Mutating a nanobody against a bacterial 2Fe-2S ferredoxin-type protein

The target is a bacterial 2Fe-2S ferredoxin-type domain-containing protein, with the sequence: MNGQGKQNAYIAMTQMTDGSIIVELARSGLTLTVPPGESILDAVRAAGIAATSNCEQGTCGACEVTVLAGVPDHFDAVLSPKDRAAGKTMMICCSGALSERLVLDL

The starting nanobody, numbered sequentially along its chain, is: QVQLVESGGGLVQPGGSLRLSCVDSRSRSGPYTMNWYRQAPGKERELVAALSSDGITAYADSVKGRFTISRDNAKNTVYLQMRDLKPEDTAVYYCNLRERLSGSSGPWGQGTQVTVSS

The two are predicted to dock like this:
């Protein structure tokens, strides 16, 4: 069968966290997998990359970063509807991805 | 947590159409995004389509122009309209939702099987 009888592949599949997004940090050359429940900001910092924040609630704009590729899923209260639709920046403290993958200017 | 039920799958010939449904049985208090994923035999689960609370959509390149995600709030249902189906679209299709910093609402359910075969 499709490898379900194989040792490690089957176990890994049953423990995968679906809904994770892939975030490439273009300036750092790193690729992160951000699981559900974790912010992109937290994942970026855990990888040792400096990132600005303040409120971390999506209301102040301090965590805004440039999006080079992918489609953000905005949950902030800062950007205008036009800027959200354009998808050129996002608040990494609260927002995620509509696409599976984002490329950020970090 | 969210309980989502997928339906509408089936066997269809290449070039055919199907409409999948995802029914959300729980009330929601904040903005959320609805997603469709699929998993073909021997492959990893992949995101197919997403619809944000602002009405912004995103699609995988392999389905862009053929699939349309939409929402009927009166029925608490999200749809995936699939047109011009190809054998490579054969997979189990799953829905889930995403809230701020949340992923799927729990373990993946049974999904709905779509099979595209001559």
């Amino acid at each position: 069968m499709n490898g379900q009888g194989k040792q490690n592949a089957y176990i890994a599949m049953t423990q995968m966290t679906d809904g994770s997004i892939i975030v490439e940090l273009a300036r750092s050359g790193l690729t992160l997998t951000v699981p559900p429940g974790e912010s992109i900001l937290d994942a970026v910092r855990a990888a040792g990359i400096a990132a600005t924040s303040n409120c971390e609630q999506g209301t102040c704009g301090a965590c805004e970063v440039t999006v080079l590729a992918g489609v953000p899923d905005h949950f902030d209260a800062v950007l205008s509807p036009k800027d959200r639709a354009a998808g050129k920046t996002m608040m990494i403290c609260c927002s995620g991805a509509l696409s599976e993958r984002l490329v950020l200017d970090l | 947590q969210v309980q989502l039920v997928e339906s509408g799958g089936g066997l269809v010939q290449p070039g055919g159409s199907l409409r999948l449904s995802c029914v959300d049985s729980r009330s929601r208090s904040g903005p959320y995004t609805m997603n469709w994923y699929r998993q073909a035999p021997g492959k990893e689960r992949e995101l197919v389509a997403a619809l944000s609370s602002d009405g912004i959509t995103a699609y995988a390149d392999s389905v862009k122009g053929r699939f349309t995600i939409s929402r009927d709030n009166a029925k608490n249902t999200v749809y995936l309209q699939m047109r011009d189906l190809k054998p490579e679209d054969t997979a189990v299709y799953y829905c889930n939702l995403r809230e701020r910093l949340s992923g799927s609402s729990g373990p993946w359910g049974q999904g709905t099987q779509v099979t595209v075969s001559s």

All structures and binding effects here are computed predictions, and none is an experimental finding.

1. What happens when G103M and S104L enlarge two residues in the nanobody's CDR3 loop? Gly103 only grazes the target's Pro36, and Ser104 brushes its Asp18 and Pro36. The mutant comes out ahead in the prediction and becomes the working design. Met103 lies against the target's Pro36 and Gly37, while Leu104 finds no lasting contact. A flexible, nonpolar side chain plausibly suits the proline ring, though the two mutations are not tested separately.

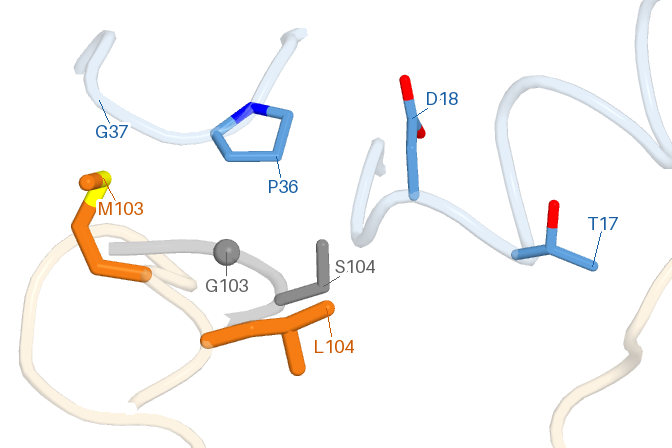
G103M and S104L near the target's Asp18, Pro36 and Gly37, with old side chains in gray, new ones in orange and target residues in blue. In every panel, a dashed line is a polar contact in that particular model; the discussion ignores those that don't recur across predictions.

2. How does CDR3 respond to R100T and L101Y? Arg100 hydrogen-bonds to the backbone of the target's Glu56 and Gln57 and rests on its Gln57, Phe75 and Cys94. Leu101 makes a backbone-to-backbone hydrogen bond with the target's Gly37 and fits against Gly37, Ser39 and Cys94. This mutant is a poorer predicted binder, with no reliable placement on the target. Threonine may lack arginine's reach, tyrosine may crowd leucine's spot, or both.

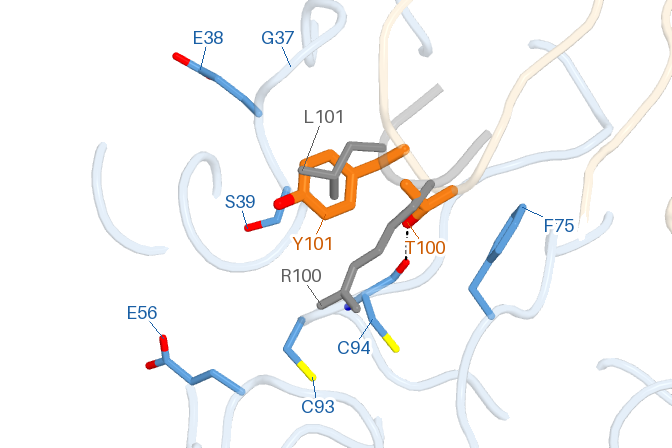
R100T and L101Y beside the target's Gly37, Ser39, Glu56, Phe75 and Cys94.

3. What about T33S in CDR1 with S105G in CDR3? Thr33 hydrogen-bonds to the target's Asp73 and touches its Leu98, whereas Ser105 has no regular partner. The pair is predicted to be beneficial and is carried forward. Ser33 keeps the Asp73 bond, so a hydroxyl seems to be enough, and Gly105 stays free of the target. The binder's Leu47 gains contact with the target's Ser99, and its Arg98 bonds to the backbone of the target's Ala97. Its Arg100 loses the Glu56 bond and the packing on Gln57. These exchanges do not clearly explain the gain.

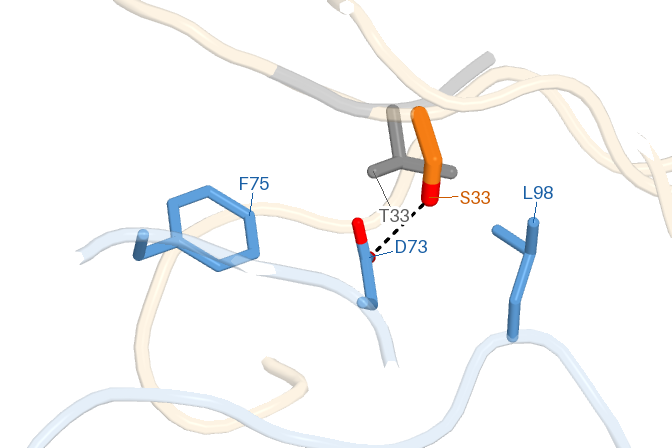
T33S with the target's Asp73, Phe75 and Leu98.

4. What comes of combining L101Y with M103G? In CDR3, Leu101 sits on the target's Gly37, Ser39 and Cys94, and Met103 on its Pro36. The mutant ranks far lower than the working design, and its binding position is uncertain. The starting design docks with glycine at 103, which casts more suspicion on the bulky tyrosine, although losing methionine's packing could contribute.

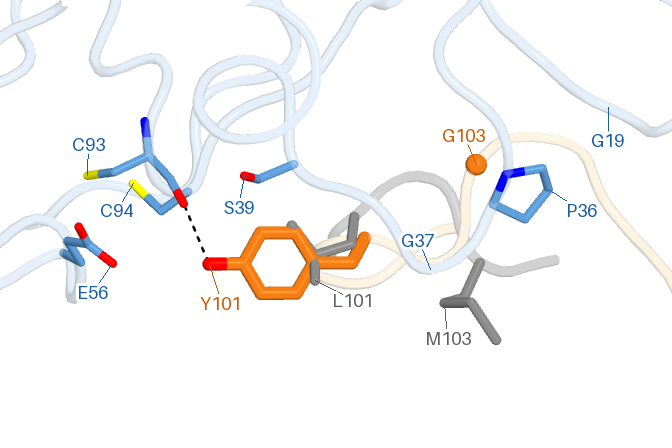
L101Y and M103G near the target's Pro36, Gly37, Ser39 and Cys94.

5. What does an aromatic ring do in CDR2, through S53F? Ser53 makes no consistent contact with the target. The mutant comes out behind in the prediction. Phe53 does reach the target's His74 and Phe75, but the nanobody shifts. The binder's Tyr37 and Leu47 engage the target's Leu98 and its Ile56 meets the target's Pro81, while its Ala50 and Ser52 leave Leu98 and Leu47 leaves the target's Ser99. The new aromatic contact apparently does not pay for the rearrangement.

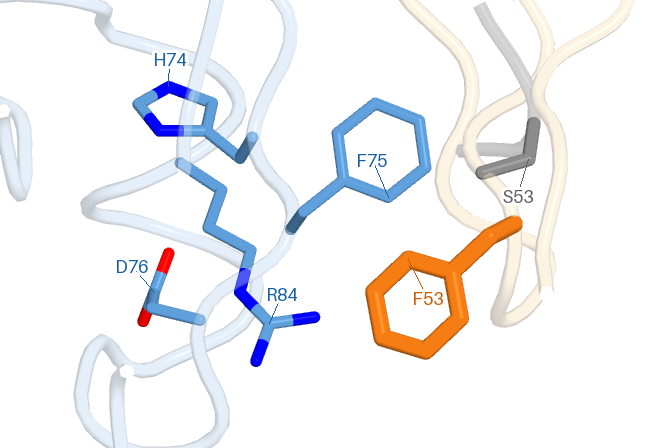
S53F beside the target's His74, Phe75, Asp76 and Arg84.

6. How do Y32N in CDR1 and R98Y in CDR3 fare? Tyr32 just skims the target's Phe75. The binder's Arg98 hydrogen-bonds to the backbone of the target's Gly19 and Ala97 and leans on Gly19. Together the mutations are predicted to be strongly deleterious, and no dependable complex emerges. A rigid ring may fit poorly where flexible arginine does, but the loss of Tyr32 could also unsettle CDR1.

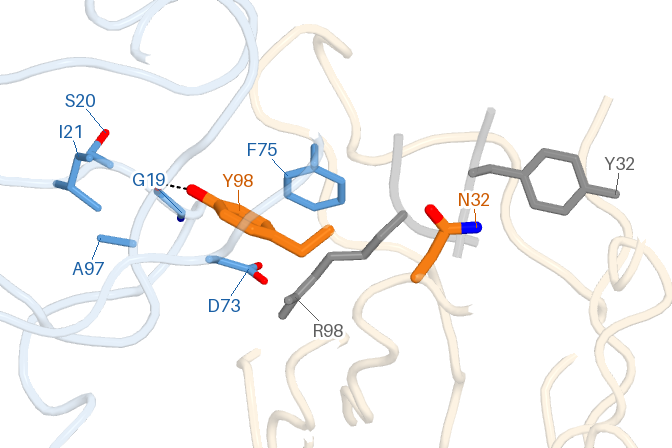
Y32N and R98Y with the target's Gly19, Asp73, Phe75 and Ala97.

7. What if A50E and D54S move a negative charge within CDR2? Ala50 nestles against the target's Leu98, and Asp54 forms a salt bridge with its Arg84. The result is a much poorer predicted binder that lacks a well-defined docking position. Glutamate would put a charge against a hydrophobic side chain, and serine cannot make the salt bridge, so either could be responsible.

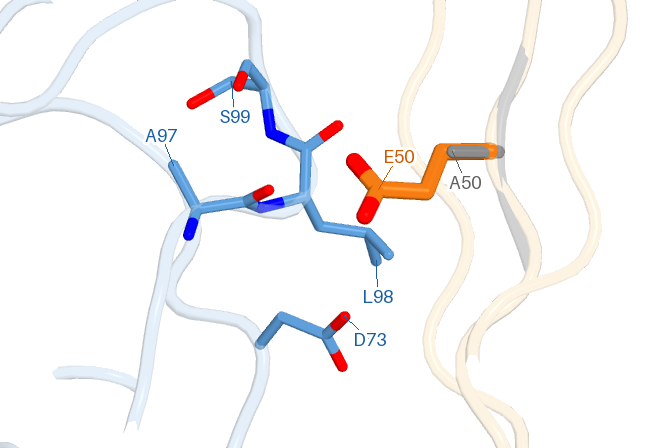
A50E, laid onto the earlier design's pose, near the target's Asp73, Ala97, Leu98 and Ser99.

8. What is the effect of R100H alone? In the working design, this CDR3 arginine lies against the target's Phe75 and Cys94. The mutant falls far behind in the prediction and cannot be placed with confidence. As a single mutation, it shows that the position matters. Histidine is shorter, stiffer and mostly uncharged, so arginine's reach, its charge or both are probably needed.

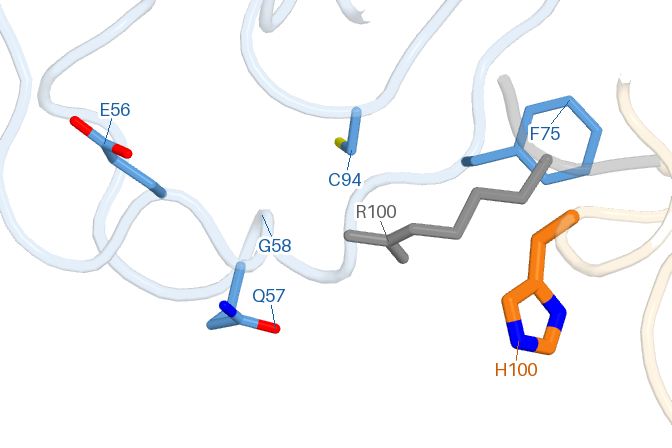
R100H, laid onto the earlier design's pose, with the target's Glu56, Gln57, Phe75 and Cys94.

9. What follows from L101F and L104G in CDR3? Leu101 holds its backbone bond to the target's Gly37 and its packing on Gly37, Ser39 and Cys94, while Leu104 by now touches the target's Asp18. This mutant ranks much lower, with no convincing pose. Like tyrosine, phenylalanine may be too broad for position 101, although glycine at 104 also removes a contact and could loosen the loop.

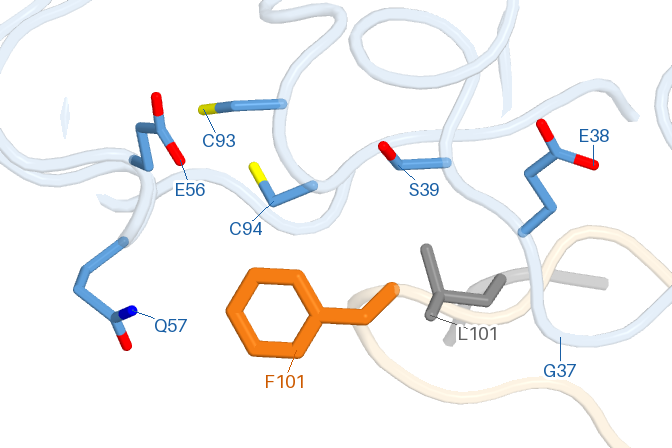
L101F among the target's Gly37, Ser39, Cys93 and Cys94.

10. How does proline behave in CDR3, as R100P? The arginine it replaces covers the target's Phe75 and Cys94. The mutation is predicted to be highly deleterious, leaving the complex unresolved. Proline lacks arginine's length and charge, as histidine largely does, and it may also distort the backbone next to the binder's Leu101.

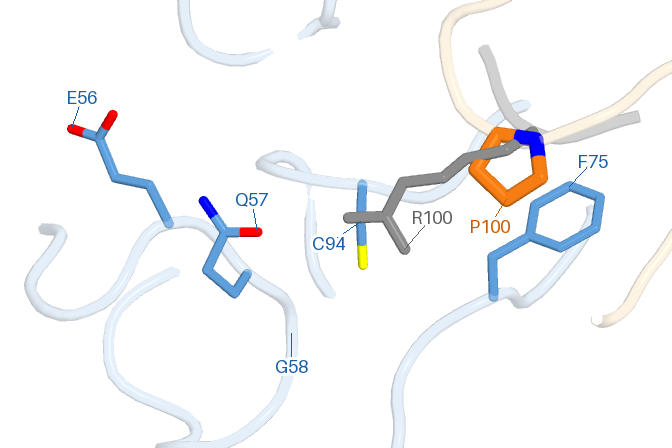
R100P near the target's Glu56, Gln57, Phe75 and Cys94.

11. What do A58P and R100D do together? Ala58 in CDR2 contacts the target's Val71 and Leu98, and Arg100 in CDR3 its Phe75 and Cys94. The mutant is a far poorer predicted binder and finds no clear seat on the target. Aspartate shortens the side chain and reverses its charge near the target's Glu56, which is likely unfavorable. Proline at 58 may add backbone strain.

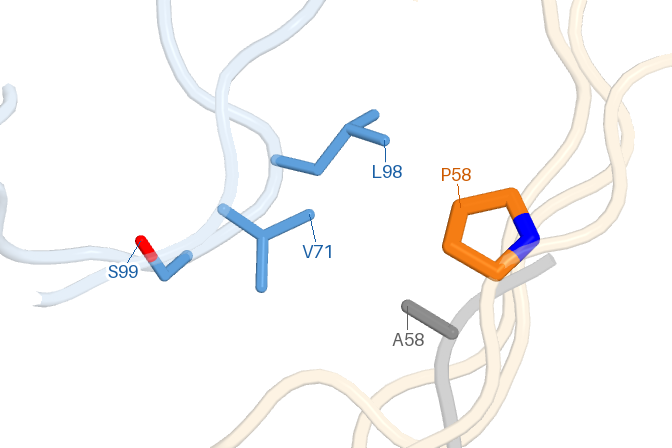
A58P with the target's Val71, Leu98 and Ser99.

12. What happens when P31E removes a proline from CDR1 and S52P adds one to CDR2? Pro31 rests on the target's Phe75, and Ser52 on its Leu98. The pair comes out far behind in the prediction, without a trustworthy pose. A carboxylate is probably a poor partner for the phenyl ring, and proline could reshape CDR2, but the effects cannot be separated.

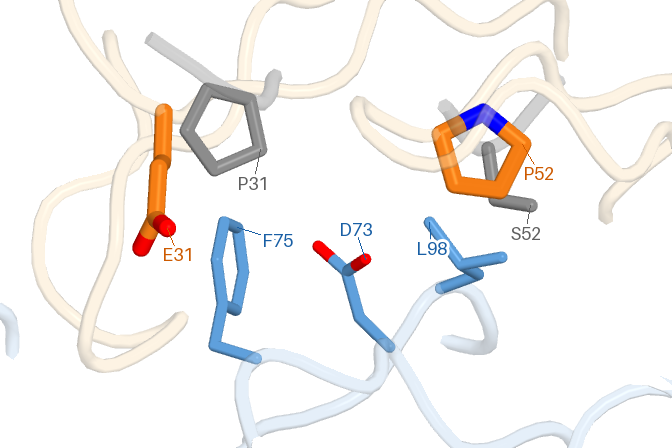
P31E and S52P near the target's Asp73, Phe75 and Leu98.

13. How about P31V in CDR1 with M103Y in CDR3? Pro31 touches the target's Phe75, and Met103 its Pro36. The mutant ranks lower. Val31 keeps the Phe75 contact, and Tyr103 spreads over the target's Ile21, Val34, Pro35, Pro36, Glu38 and Gly96, hydrogen-bonding to the backbone of Glu38 and Ile40. The nanobody also moves, bringing its Tyr37 and Arg98 to the target's Leu98 and its Leu104 to the target's Gly19. Its Leu47, Ser52 and Ile56 lose the target's Ser99, Leu98 and Arg84, respectively. Those losses may outweigh the tyrosine's many contacts.

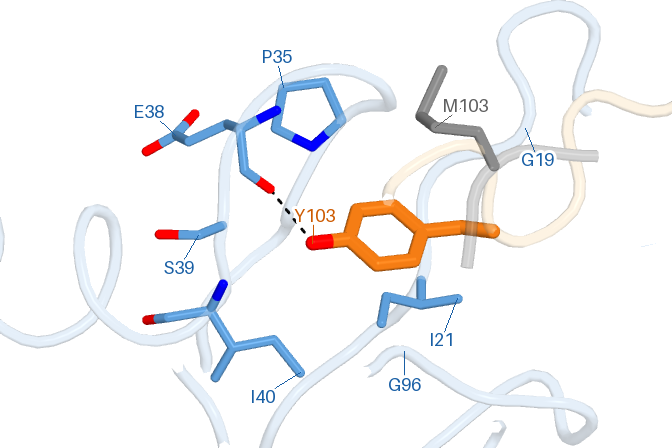
M103Y, with the old binder laid onto the new pose, among the target's Ile21, Pro35, Glu38, Ile40 and Gly96.

14. What results from swapping serines with S33R and S102N? Ser33 in CDR1 hydrogen-bonds to the target's Asp73, and Ser102 in CDR3 lightly touches its Gly19, Ile21 and Pro36. The combination is predicted to be strongly deleterious, and no binding mode stands out. Arginine could in principle pair with Asp73, but may be too long for a place that takes serine or threonine. Asparagine could also crowd position 102.

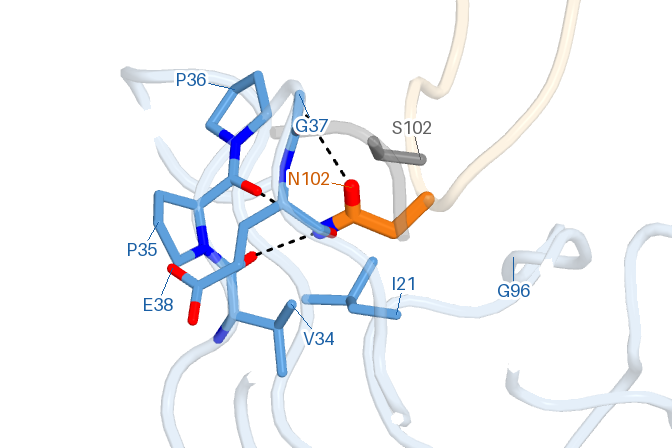
S102N near the target's Ile21, Val34, Pro36 and Gly96.

15. Where do R98N and S102E in CDR3 lead? The binder's Arg98 bonds to the backbone of the target's Gly19 and Ala97, and Ser102 grazes its Gly19, Ile21 and Pro36. The mutant ranks far lower, with its placement in doubt. Asparagine probably cannot span arginine's bonds, and glutamate brings bulk and charge to a largely nonpolar patch. Neither can be singled out.

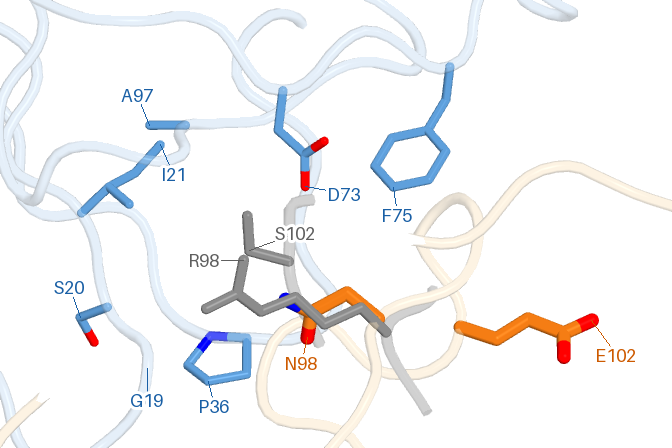
R98N and S102E with the target's Gly19, Ile21, Pro36 and Ala97.

16. What does R98S do by itself? The CDR3 arginine rests on the target's Gly19 and bonds to the backbone there and at Ala97. This mutant is a far better predicted binder and becomes the working design. Ser98 hydrogen-bonds to the target's Asp73, and the nanobody settles into a new pose that draws in its framework. Its Tyr37 bonds to the backbone of the target's Leu98, its Arg45 forms a salt bridge with the target's Glu100, and its Leu47 moves from the target's Ser99 to Val71. The binder's Pro31 and Ala50 give up their packing on the target's Phe75 and Leu98. Arginine's bonds thus prove dispensable, and a small hydroxyl side chain seems to permit a fit that larger ones may block.

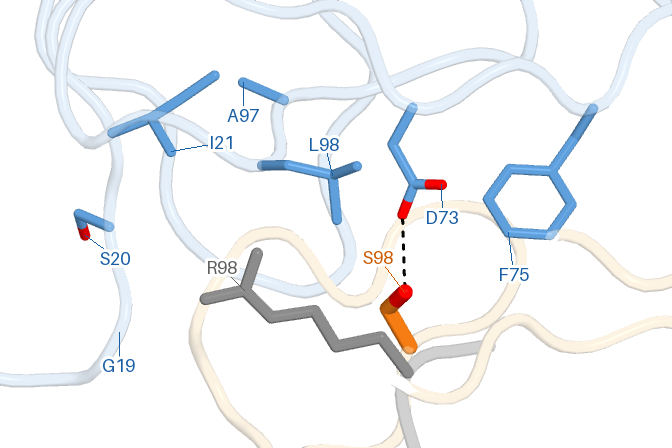
R98S with the target's Gly19, Asp73, Ala97 and Leu98.

17. What do tyrosines bring in P31Y and S98Y? Pro31 in CDR1 now only brushes the target's Phe75, while Ser98 in CDR3 bonds to its Asp73. The mutant comes out far behind in the prediction, with no credible pose. Tyrosine retains a hydroxyl at 98 but holds it much farther out, on a bulky ring. Crowding there would fit the earlier R98Y mutant too, though Tyr31 may share the blame.

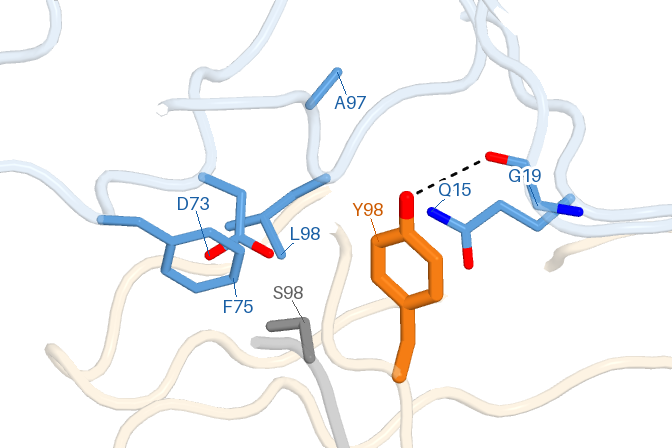
P31Y and S98Y, with the close-up on S98Y near the target's Gly19, Asp73, Phe75 and Leu98.

The best design overall is mutant 16, which carries T33S, R98S, G103M, S104L and S105G. It is a far better predicted binder than the starting nanobody, and its interface is modelled with confidence.

Its sequence is: QVQLVESGGGLVQPGGSLRLSCVDSRSRSGPYSMNWYRQAPGKERELVAALSSDGITAYADSVKGRFTISRDNAKNTVYLQMRDLKPEDTAVYYCNLSERLSMLGGPWGQGTQVTVSS

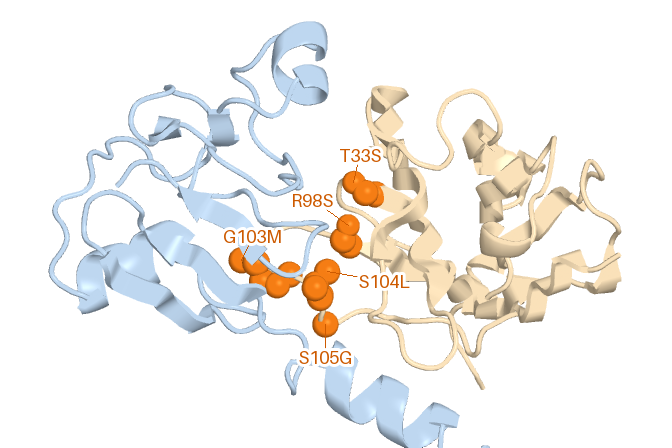
The final complex, with the target in pale blue, the binder in pale orange and the side chains that differ from the start as orange spheres.

For this target, the predictions favor small hydroxyl side chains at binder positions 33 and 98, both hydrogen-bonding to the target's Asp73. In CDR3 they favor the long, positive Arg100, which reaches the target's Cys94 and the backbone of its Glu56 and Gln57, and the aliphatic Leu101 against the target's Gly37, Ser39 and Cys94. Nonpolar Met103 covers the target's Ile21, Pro36 and Gly96. Leu104 packs on the target's Gly19, Ile21, Leu98 and Glu100, and bonds backbone to backbone with Gly19.

Elsewhere, the favored design pairs its Asp54 with the target's Arg84 and its Arg45 with the target's Glu100. Its hydrophobic Ile56 sits on the target's Pro81 and Ala85, its Leu47 on the target's Val71 and Leu98, and its Tyr37 bonds to that leucine's backbone.

The predictions argue most clearly against replacing the binder's Arg100, keeping arginine at 98, or putting phenylalanine at 53. On weaker evidence from paired mutations, they also disfavor aromatics at 98, 101 and 103, new charges at 31, 33, 50 and 102, prolines in CDR2, and loss of the Asp54 salt bridge. Extra contacts at one position are not enough, since the modelled fit of the whole nanobody can shift with them.